Antibody replacements against a Novosphingobium DUF4376 protein

The starting design was an antibody Fv, a pair of heavy-chain and light-chain variable domains, set against an exposed loop and neighboring strands of a DUF4376 domain-containing protein from Novosphingobium. All structures and binding outcomes here came from computation, and none was measured. Residues are numbered sequentially along each chain.

Target sequence, possibly one domain of the protein: MAHIFHIEREGHGGDPQPISLPEWTEVVARVEGVRMAHGDACAINPLTEDRIVIPNRGGDVELFRPDCQQWMRALWWTPEGTVRFAAPATDEDPVVQTAKVLAAQLEARVVDDDGRVYN

Starting design: VH: QVQLLQSGAELVRPGASVTLSCKASGYFDIPVVYHWVKQTPVRGLDWIGAFLPLEGTTASNQKVKGRAILTADKSSSTAYMELRSLTSEDSAVYYCTRSELDGGMDVWGTGTTVTVSS VL: DVLMTQTPLSLPVSLGGQASISCRSSQSVLNSHGITLFEWYLQKPGQSPKLLIYKVSNRASGVPDRFSGSGSGTDFTLKISRVETEDLGVYYCFQLRKKSGTFGGGTKLEIK

Backbone model:
Amino acid sequence: MAHIFHIEREGHGGDPQPISLPEWTEVVARVEGVRMAHGDACAINPLTEDRIVIPNRGGDVELFRPDCQQWMRALWWTPEGTVRFAAPATDEDPVVQTAKVLAAQLEARVVDDDGRVYN
Amino acid sequence: QVQLLQSGAELVRPGASVTLSCKASGYFDIPVVYHWVKQTPVRGLDWIGAFLPLEGTTASNQKVKGRAILTADKSSSTAYMELRSLTSEDSAVYYCTRSELDGGMDVWGTGTTVTVSS
Amino acid sequence: DVLMTQTPLSLPVSLGGQASISCRSSQSVLNSHGITLFEWYLQKPGQSPKLLIYKVSNRASGVPDRFSGSGSGTDFTLKISRVETEDLGVYYCFQLRKKSGTFGGGTKLEIK
Repeated sequence: MAHIFHIEREGHGGDPQPISLPEWTEVVARVEGVRMAHGDACAINPLTEDRIVIPNRGGDVELFRPDCQQWMRALWWTPEGTVRFAAPATDEDPVVQTAKVLAAQLEARVVDDDGRVYN
Repeated sequence: QVQLLQSGAELVRPGASVTLSCKASGYFDIPVVYHWVKQTPVRGLDWIGAFLPLEGTTASNQKVKGRAILTADKSSSTAYMELRSLTSEDSAVYYCTRSELDGGMDVWGTGTTVTVSS
Repeated sequence: DVLMTQTPLSLPVSLGGQASISCRSSQSVLNSHGITLFEWYLQKPGQSPKLLIYKVSNRASGVPDRFSGSGSGTDFTLKISRVETEDLGVYYCFQLRKKSGTFGGGTKLEIK
């Protein structure tokens, strides 16, 4: 099982059909429990242990987590026209279900790094 | 789906250099770390080094100090490791792998066999 | 550099039994931000290694809950309950502190 999941779209024939940033933004606005993130993310560079800034170039998305009542950054759009999110501990995690809703509205699929499709 | 496609087997002479490639099937300039891992039957897995493209940060094992050069080409989404001054001790399978910044190496290439012989 | 001592080197088990694998580092692997980048991997014959556990105790996606990791500082343990045939292979621990990444020497899990 892979660590990273993707929302990606293919046309008939199997060719990639990129998800545009405006398209992503519009879908996020329509789906309950997600919102566009503002500002950059912060992380730790594991090779230096310095704090680093991960630029939000547009398309970072927060997910509302009802169990802790917090909005948490969970999905991010890429310039190649895909969306990534971290694999949850179980398939029942809110992020997978929410990703399926987003993917359906984009006529896209949720897949993991091993190519398994989640519908 | 993300895959790491590694270059083919290499047969090289002692003292030479070899460059191994690792092409990511997805995008390359996100906050992930690419690692190189050596494997031999006797010693098992041995971490060689890593590269964080977002920051341009490299790190390498002291055992390969100065002999391993880690680079990448963003336009081709390909990571490279050049290993110089080869000896028979460098004969191994070399994996490229990928991790999130605080995650483990969850994507592995199939490995490249390097054989150093006279 | 951080040294990693993994025990045992060979671990015979009965199917359905329990297994416990230990790794000890020569120095603490807790980083300056309170994060422990410590992982467990399984390699089956003819395959690339597969991530099982990251950050000490987090199971990777698709890894059954019969796998559990624990530990802190210098001592870490992987436990496997109800061992199945697909669990057989060589297990490795791994730590990363800055420019020092270290695998343990491996533990071959095999049928008794």

The two chains met around the target's Ile44 to Glu49 stretch. Heavy-chain Val33 and Leu101 rested against target Pro46, heavy-chain Ala50, Thr57 and Ala59 surrounded target Leu47, and Thr57 also hydrogen-bonded to target Asn45. Target Glu49 formed hydrogen bonds with light-chain Ser32 and His33 and a salt bridge with light-chain Arg97. Each trial was compared with the parent sequence, meaning the best design up to that point.

The first trial, heavy-chain Asp106Thr in CDR-H3, was expected to give a stronger binder. The aspartate had grazed target Ala2 and His3, whereas the threonine lightly touched target Asp113, and light-chain Leu96 gained contact with target Leu47. Removing a negative charge near an acidic target residue may have helped. Thr106 was carried forward.

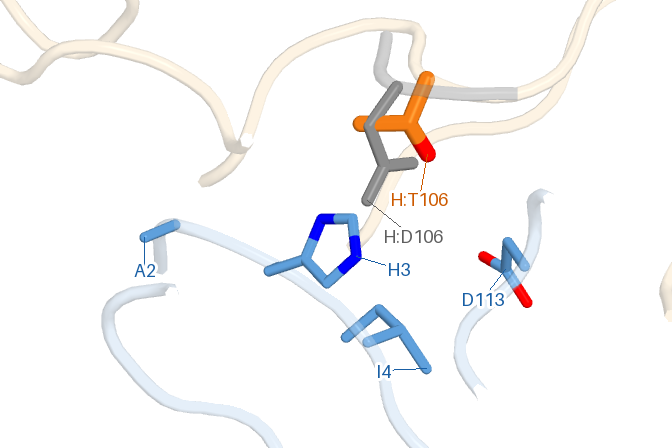
Heavy-chain Asp106Thr, with the old side chain in gray, the new one in orange, and target Ala2, His3, Ile4 and Asp113 in blue. Dashes in these pictures mark polar contacts in a single prediction; the description keeps to bonds found in a majority of the models.

Heavy-chain Pro31Met in CDR-H1 and Gly103Phe in CDR-H3 came together, and the result was expected to be a weaker binder. Methionine lay against target Ile54 as proline had, while phenylalanine found no lasting partner where glycine had brushed target Met1. The antibody settled differently, and heavy-chain Leu54 lost touch with target Ile54. Added bulk may have disturbed the fit, but neither replacement could be blamed individually.

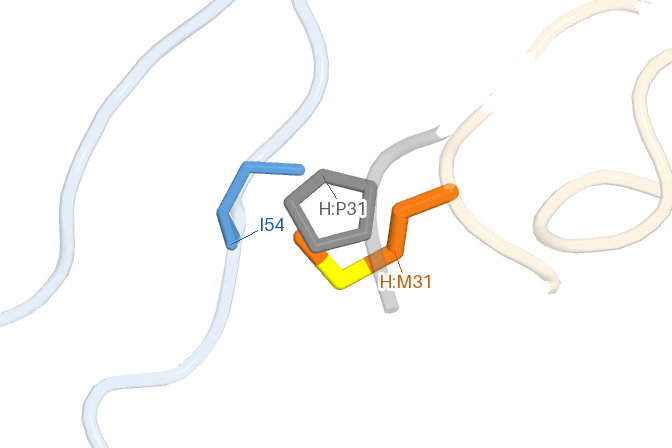
Heavy-chain Pro31Met beside target Ile54.

Light-chain His33Lys in CDR-L1 left predicted binding about the same. Lysine kept the histidine's contact with target Ile44 and its hydrogen bond to the target Glu49 backbone, but no longer leaned on Glu49 or Arg51. Light-chain Ile35 and Leu37 picked up contacts with target Ile44 and Pro46, respectively, perhaps compensating. The parent sequence stayed.

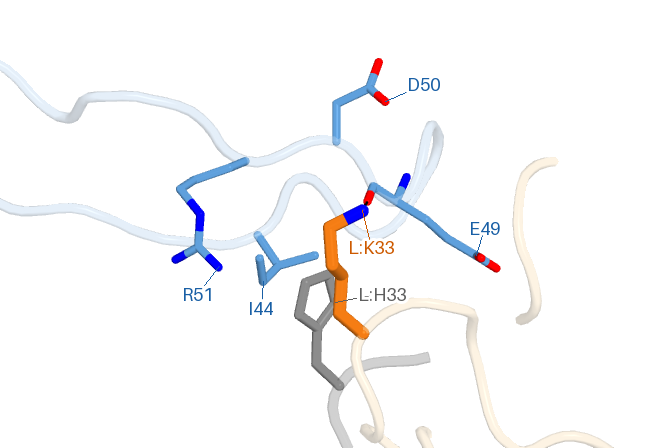
Light-chain His33Lys with target Ile44, Glu49, Asp50 and Arg51.

A weaker binder was expected when heavy-chain Thr106Asp was paired with light-chain Phe38Leu. The restored aspartate skimmed target Met1 instead of Asp113, neither residue at light-chain position 38 held a consistent target contact, and the antibody moved on the target. Undoing the earlier gain probably contributed, though the leucine's share remained unknown.

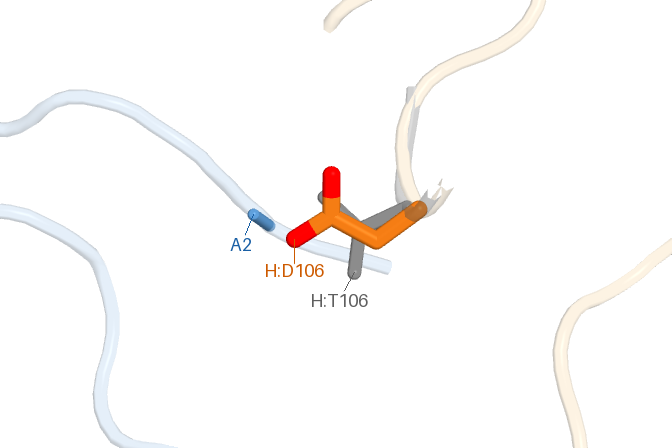
Heavy-chain Thr106Asp near target Ala2, with the old binder laid onto the new pose.

With heavy-chain Asp102Asn in CDR-H3, the design was expected to be a comparable binder. Aspartate had only a glancing contact with target Met1. Asparagine, whose amide can donate hydrogen bonds, bonded to the target Ile44 backbone, but heavy-chain Val33 lost its contact with target Pro46. The gain and loss may have canceled, and Asp102 remained.

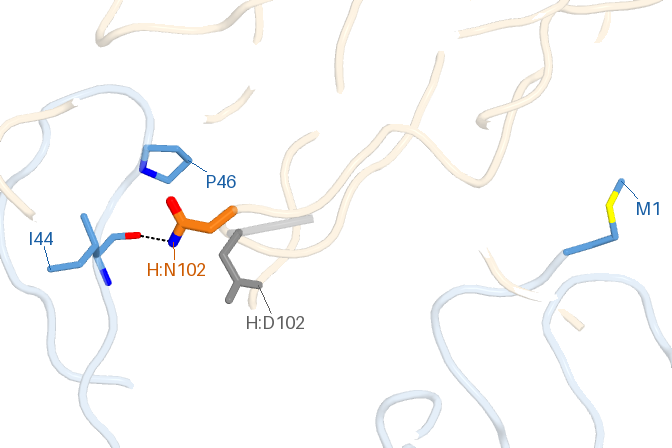
Heavy-chain Asp102Asn with target Met1, Ile44 and Pro46.

Heavy-chain Tyr27Phe in CDR-H1 produced what was expected to be a weaker binder. Tyrosine had rested against target Pro79 and Glu80, while phenylalanine made no persistent contact. The binding position changed, and heavy-chain Glu100 separated from target Ile4. Only a hydroxyl group had been removed, and no hydrogen bond from it had been evident, so the contacts left the cause unclear.

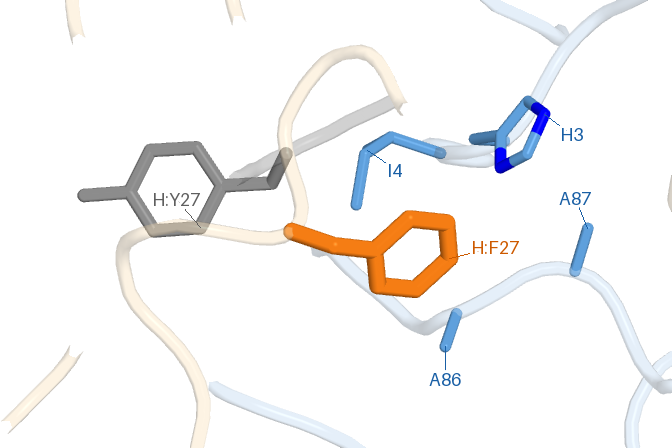
Heavy-chain Tyr27Phe with target His3, Ile4, Ala86 and Ala87, the old binder laid onto the new pose.

Little change in binding was expected from the light-chain framework replacement Tyr54Gln. The aromatic ring had covered target Met1 and Ala2, whereas glutamine just reached target His3. That ring contact with the target's N-terminus seemed dispensable, though the parent sequence kept its tyrosine.

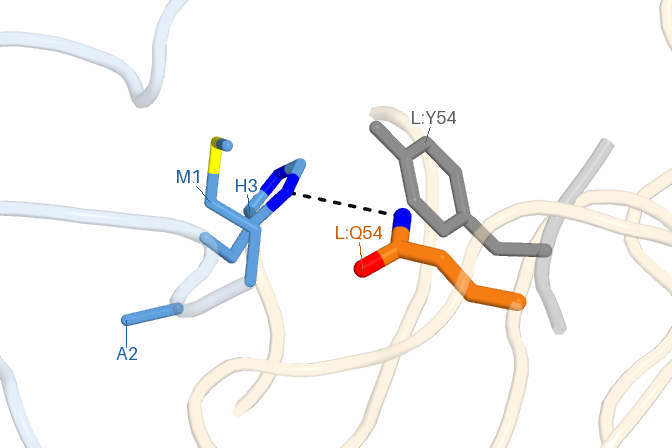
Light-chain Tyr54Gln with target Met1, Ala2 and His3.

Heavy-chain Pro31Asp was expected to make a stronger binder. Aspartate touched target Ile54 more faintly than proline had, and heavy-chain Leu54 also let go of it. However, heavy-chain Asp29 gained a salt bridge with target Arg84, while heavy-chain Glu100 and Asp102 reached target Ala2 and Met1, respectively. The benefit was probably indirect: proline restricts the backbone, and aspartate may have let CDR-H1 place Asp29 more favorably. Asp31 joined the parent sequence.

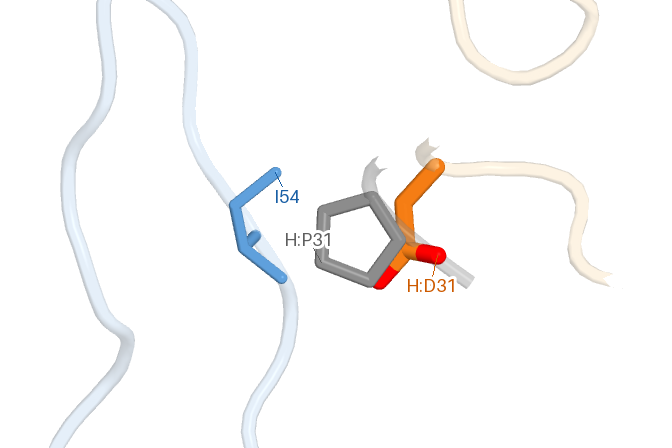
Heavy-chain Pro31Asp beside target Ile54.

The light-chain Ser32Lys variant, altered in CDR-L1, was expected to bind about as well as its parent. Serine had hydrogen-bonded to target Glu49 through both backbone and side chain. Lysine, despite its complementary charge, hardly reached the glutamate. A new hydrogen bond from the light-chain Lys98 backbone to target Glu49 may have covered the loss. Ser32 was retained.

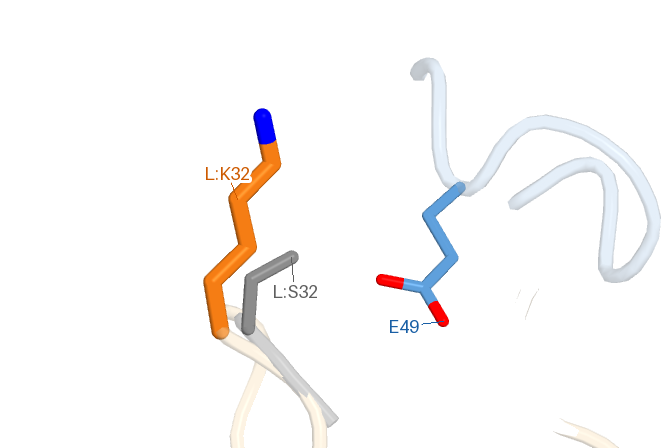
Light-chain Ser32Lys beside target Glu49.

Light-chain His33Asn also made little predicted difference. Like lysine before it, asparagine preserved the target Ile44 contact and the hydrogen bond to the Glu49 backbone, while giving up histidine's wider contact with Glu49 and Arg51. The ring therefore seemed optional when another polar side chain supplied that bond. The parent sequence was unchanged.

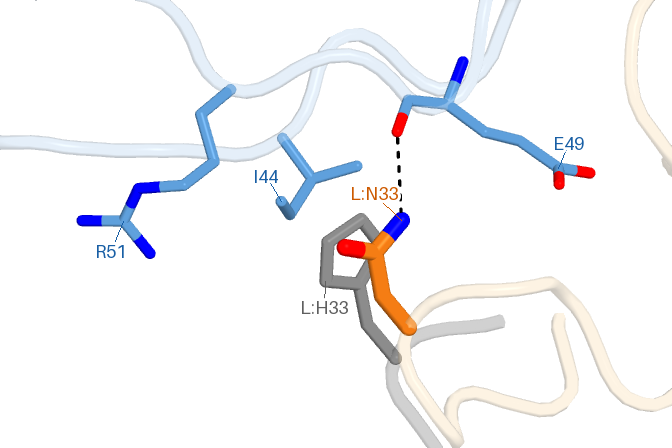
Light-chain His33Asn with target Ile44, Glu49 and Arg51.

Combining light-chain Leu37Tyr in CDR-L1 with Ala60Ile in CDR-L2 gave a design expected to be a stronger binder. Tyrosine settled against target Pro46, which leucine had only brushed. Isoleucine reached target Met1 and His3, where alanine had made no regular contact. The extra nonpolar contact apparently outweighed some losses around the target's N-terminus, including light-chain Ser61's hydrogen bond to His3. This trial could not separate the two replacements, and both were carried forward.

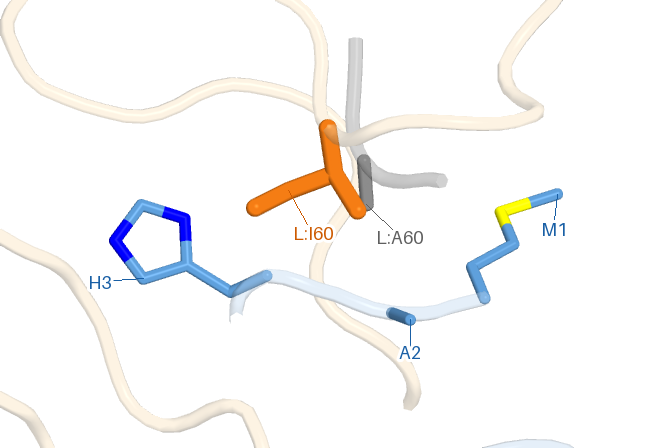
Light-chain Ala60Ile with target Met1, Ala2 and His3.

Heavy-chain Tyr27Leu was expected to be neither a stronger nor a weaker binder. Leucine lay against target Glu80 just as tyrosine had. In this parent sequence, then, neither the ring nor the hydroxyl appeared essential, and keeping that contact may have been what distinguished leucine from phenylalanine. Tyr27 stayed.

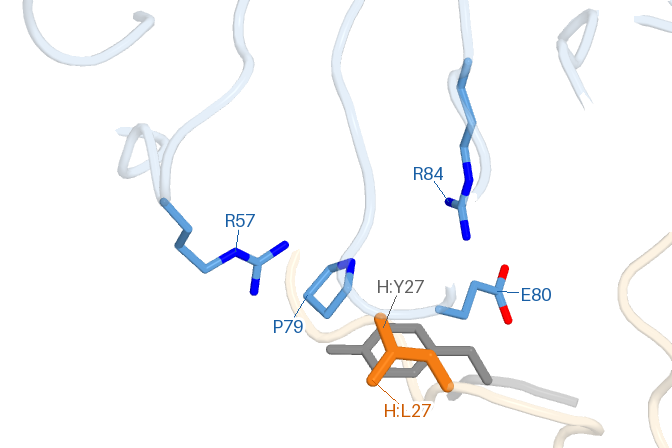
Heavy-chain Tyr27Leu with target Arg57, Pro79, Glu80 and Arg84.

Predicted binding held roughly steady with light-chain Tyr37Ser. The small serine gave up tyrosine's contact with target Pro46, and light-chain Ile60 lost target His3 while keeping Met1. This suggested that the earlier paired gain owed more to Ile60 than to Tyr37. The parent sequence kept both.

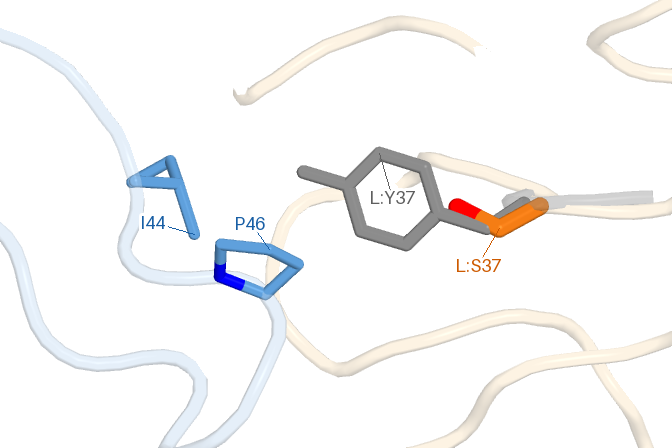
Light-chain Tyr37Ser with target Ile44 and Pro46.

Heavy-chain Ala50Leu in CDR-H2 was expected to yield a much weaker binder. Both side chains contacted target Leu47, and light-chain Lys99 now did too. But heavy-chain Val33 lost target Pro46, heavy-chain Leu52 lost target Asn45, and light-chain Leu96 lost target Leu47. The larger side chain probably crowded the pocket and kept the target loop from seating fully, so Ala50 remained.

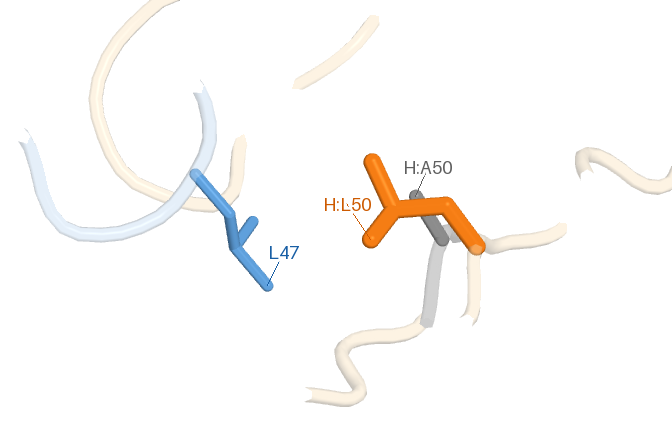
Heavy-chain Ala50Leu beside target Leu47.

The best design overall carried heavy-chain Pro31Asp and Asp106Thr with light-chain Leu37Tyr and Ala60Ile. It was expected to be a far stronger binder than the starting design, and its interface was modelled with confidence.

Final design: VH: QVQLLQSGAELVRPGASVTLSCKASGYFDIDVVYHWVKQTPVRGLDWIGAFLPLEGTTASNQKVKGRAILTADKSSSTAYMELRSLTSEDSAVYYCTRSELDGGMTVWGTGTTVTVSS VL: DVLMTQTPLSLPVSLGGQASISCRSSQSVLNSHGITYFEWYLQKPGQSPKLLIYKVSNRISGVPDRFSGSGSGTDFTLKISRVETEDLGVYYCFQLRKKSGTFGGGTKLEIK

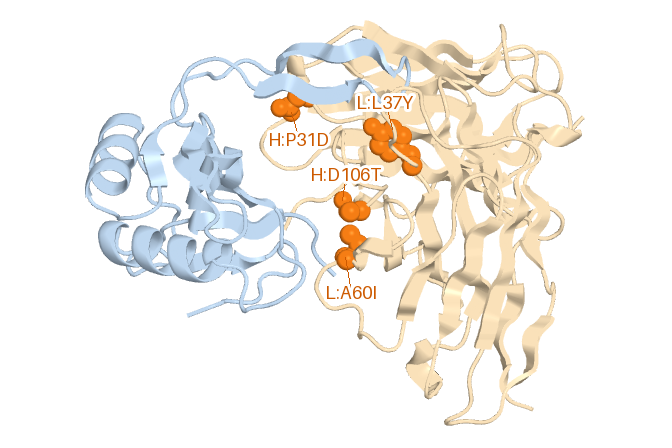
The whole final complex, with the target in pale blue, the binder in pale orange, and side chains that differ from the start as orange spheres.

For this target, the predictions favored a close fit around its Asn45, Pro46 and Leu47: a small side chain at heavy-chain position 50, nonpolar neighbors at heavy-chain Val33 and Leu52 and light-chain Leu96, and a hydrogen bond from heavy-chain Thr57. Target Glu49 was held by light-chain Arg97 and polar residues at light-chain positions 32 and 33, where some variety was tolerated. At the edges, the predictions favored threonine over aspartate at heavy-chain position 106, aspartate over proline at heavy-chain position 31 with Asp29 paired to target Arg84, and probably a larger hydrophobic residue at light-chain position 60 against target Met1. Tyrosine or leucine suited heavy-chain position 27, beside target Glu80. They disfavored phenylalanine there, added bulk at heavy-chain positions 31 and 103 together, and above all crowding the pocket that received target Leu47.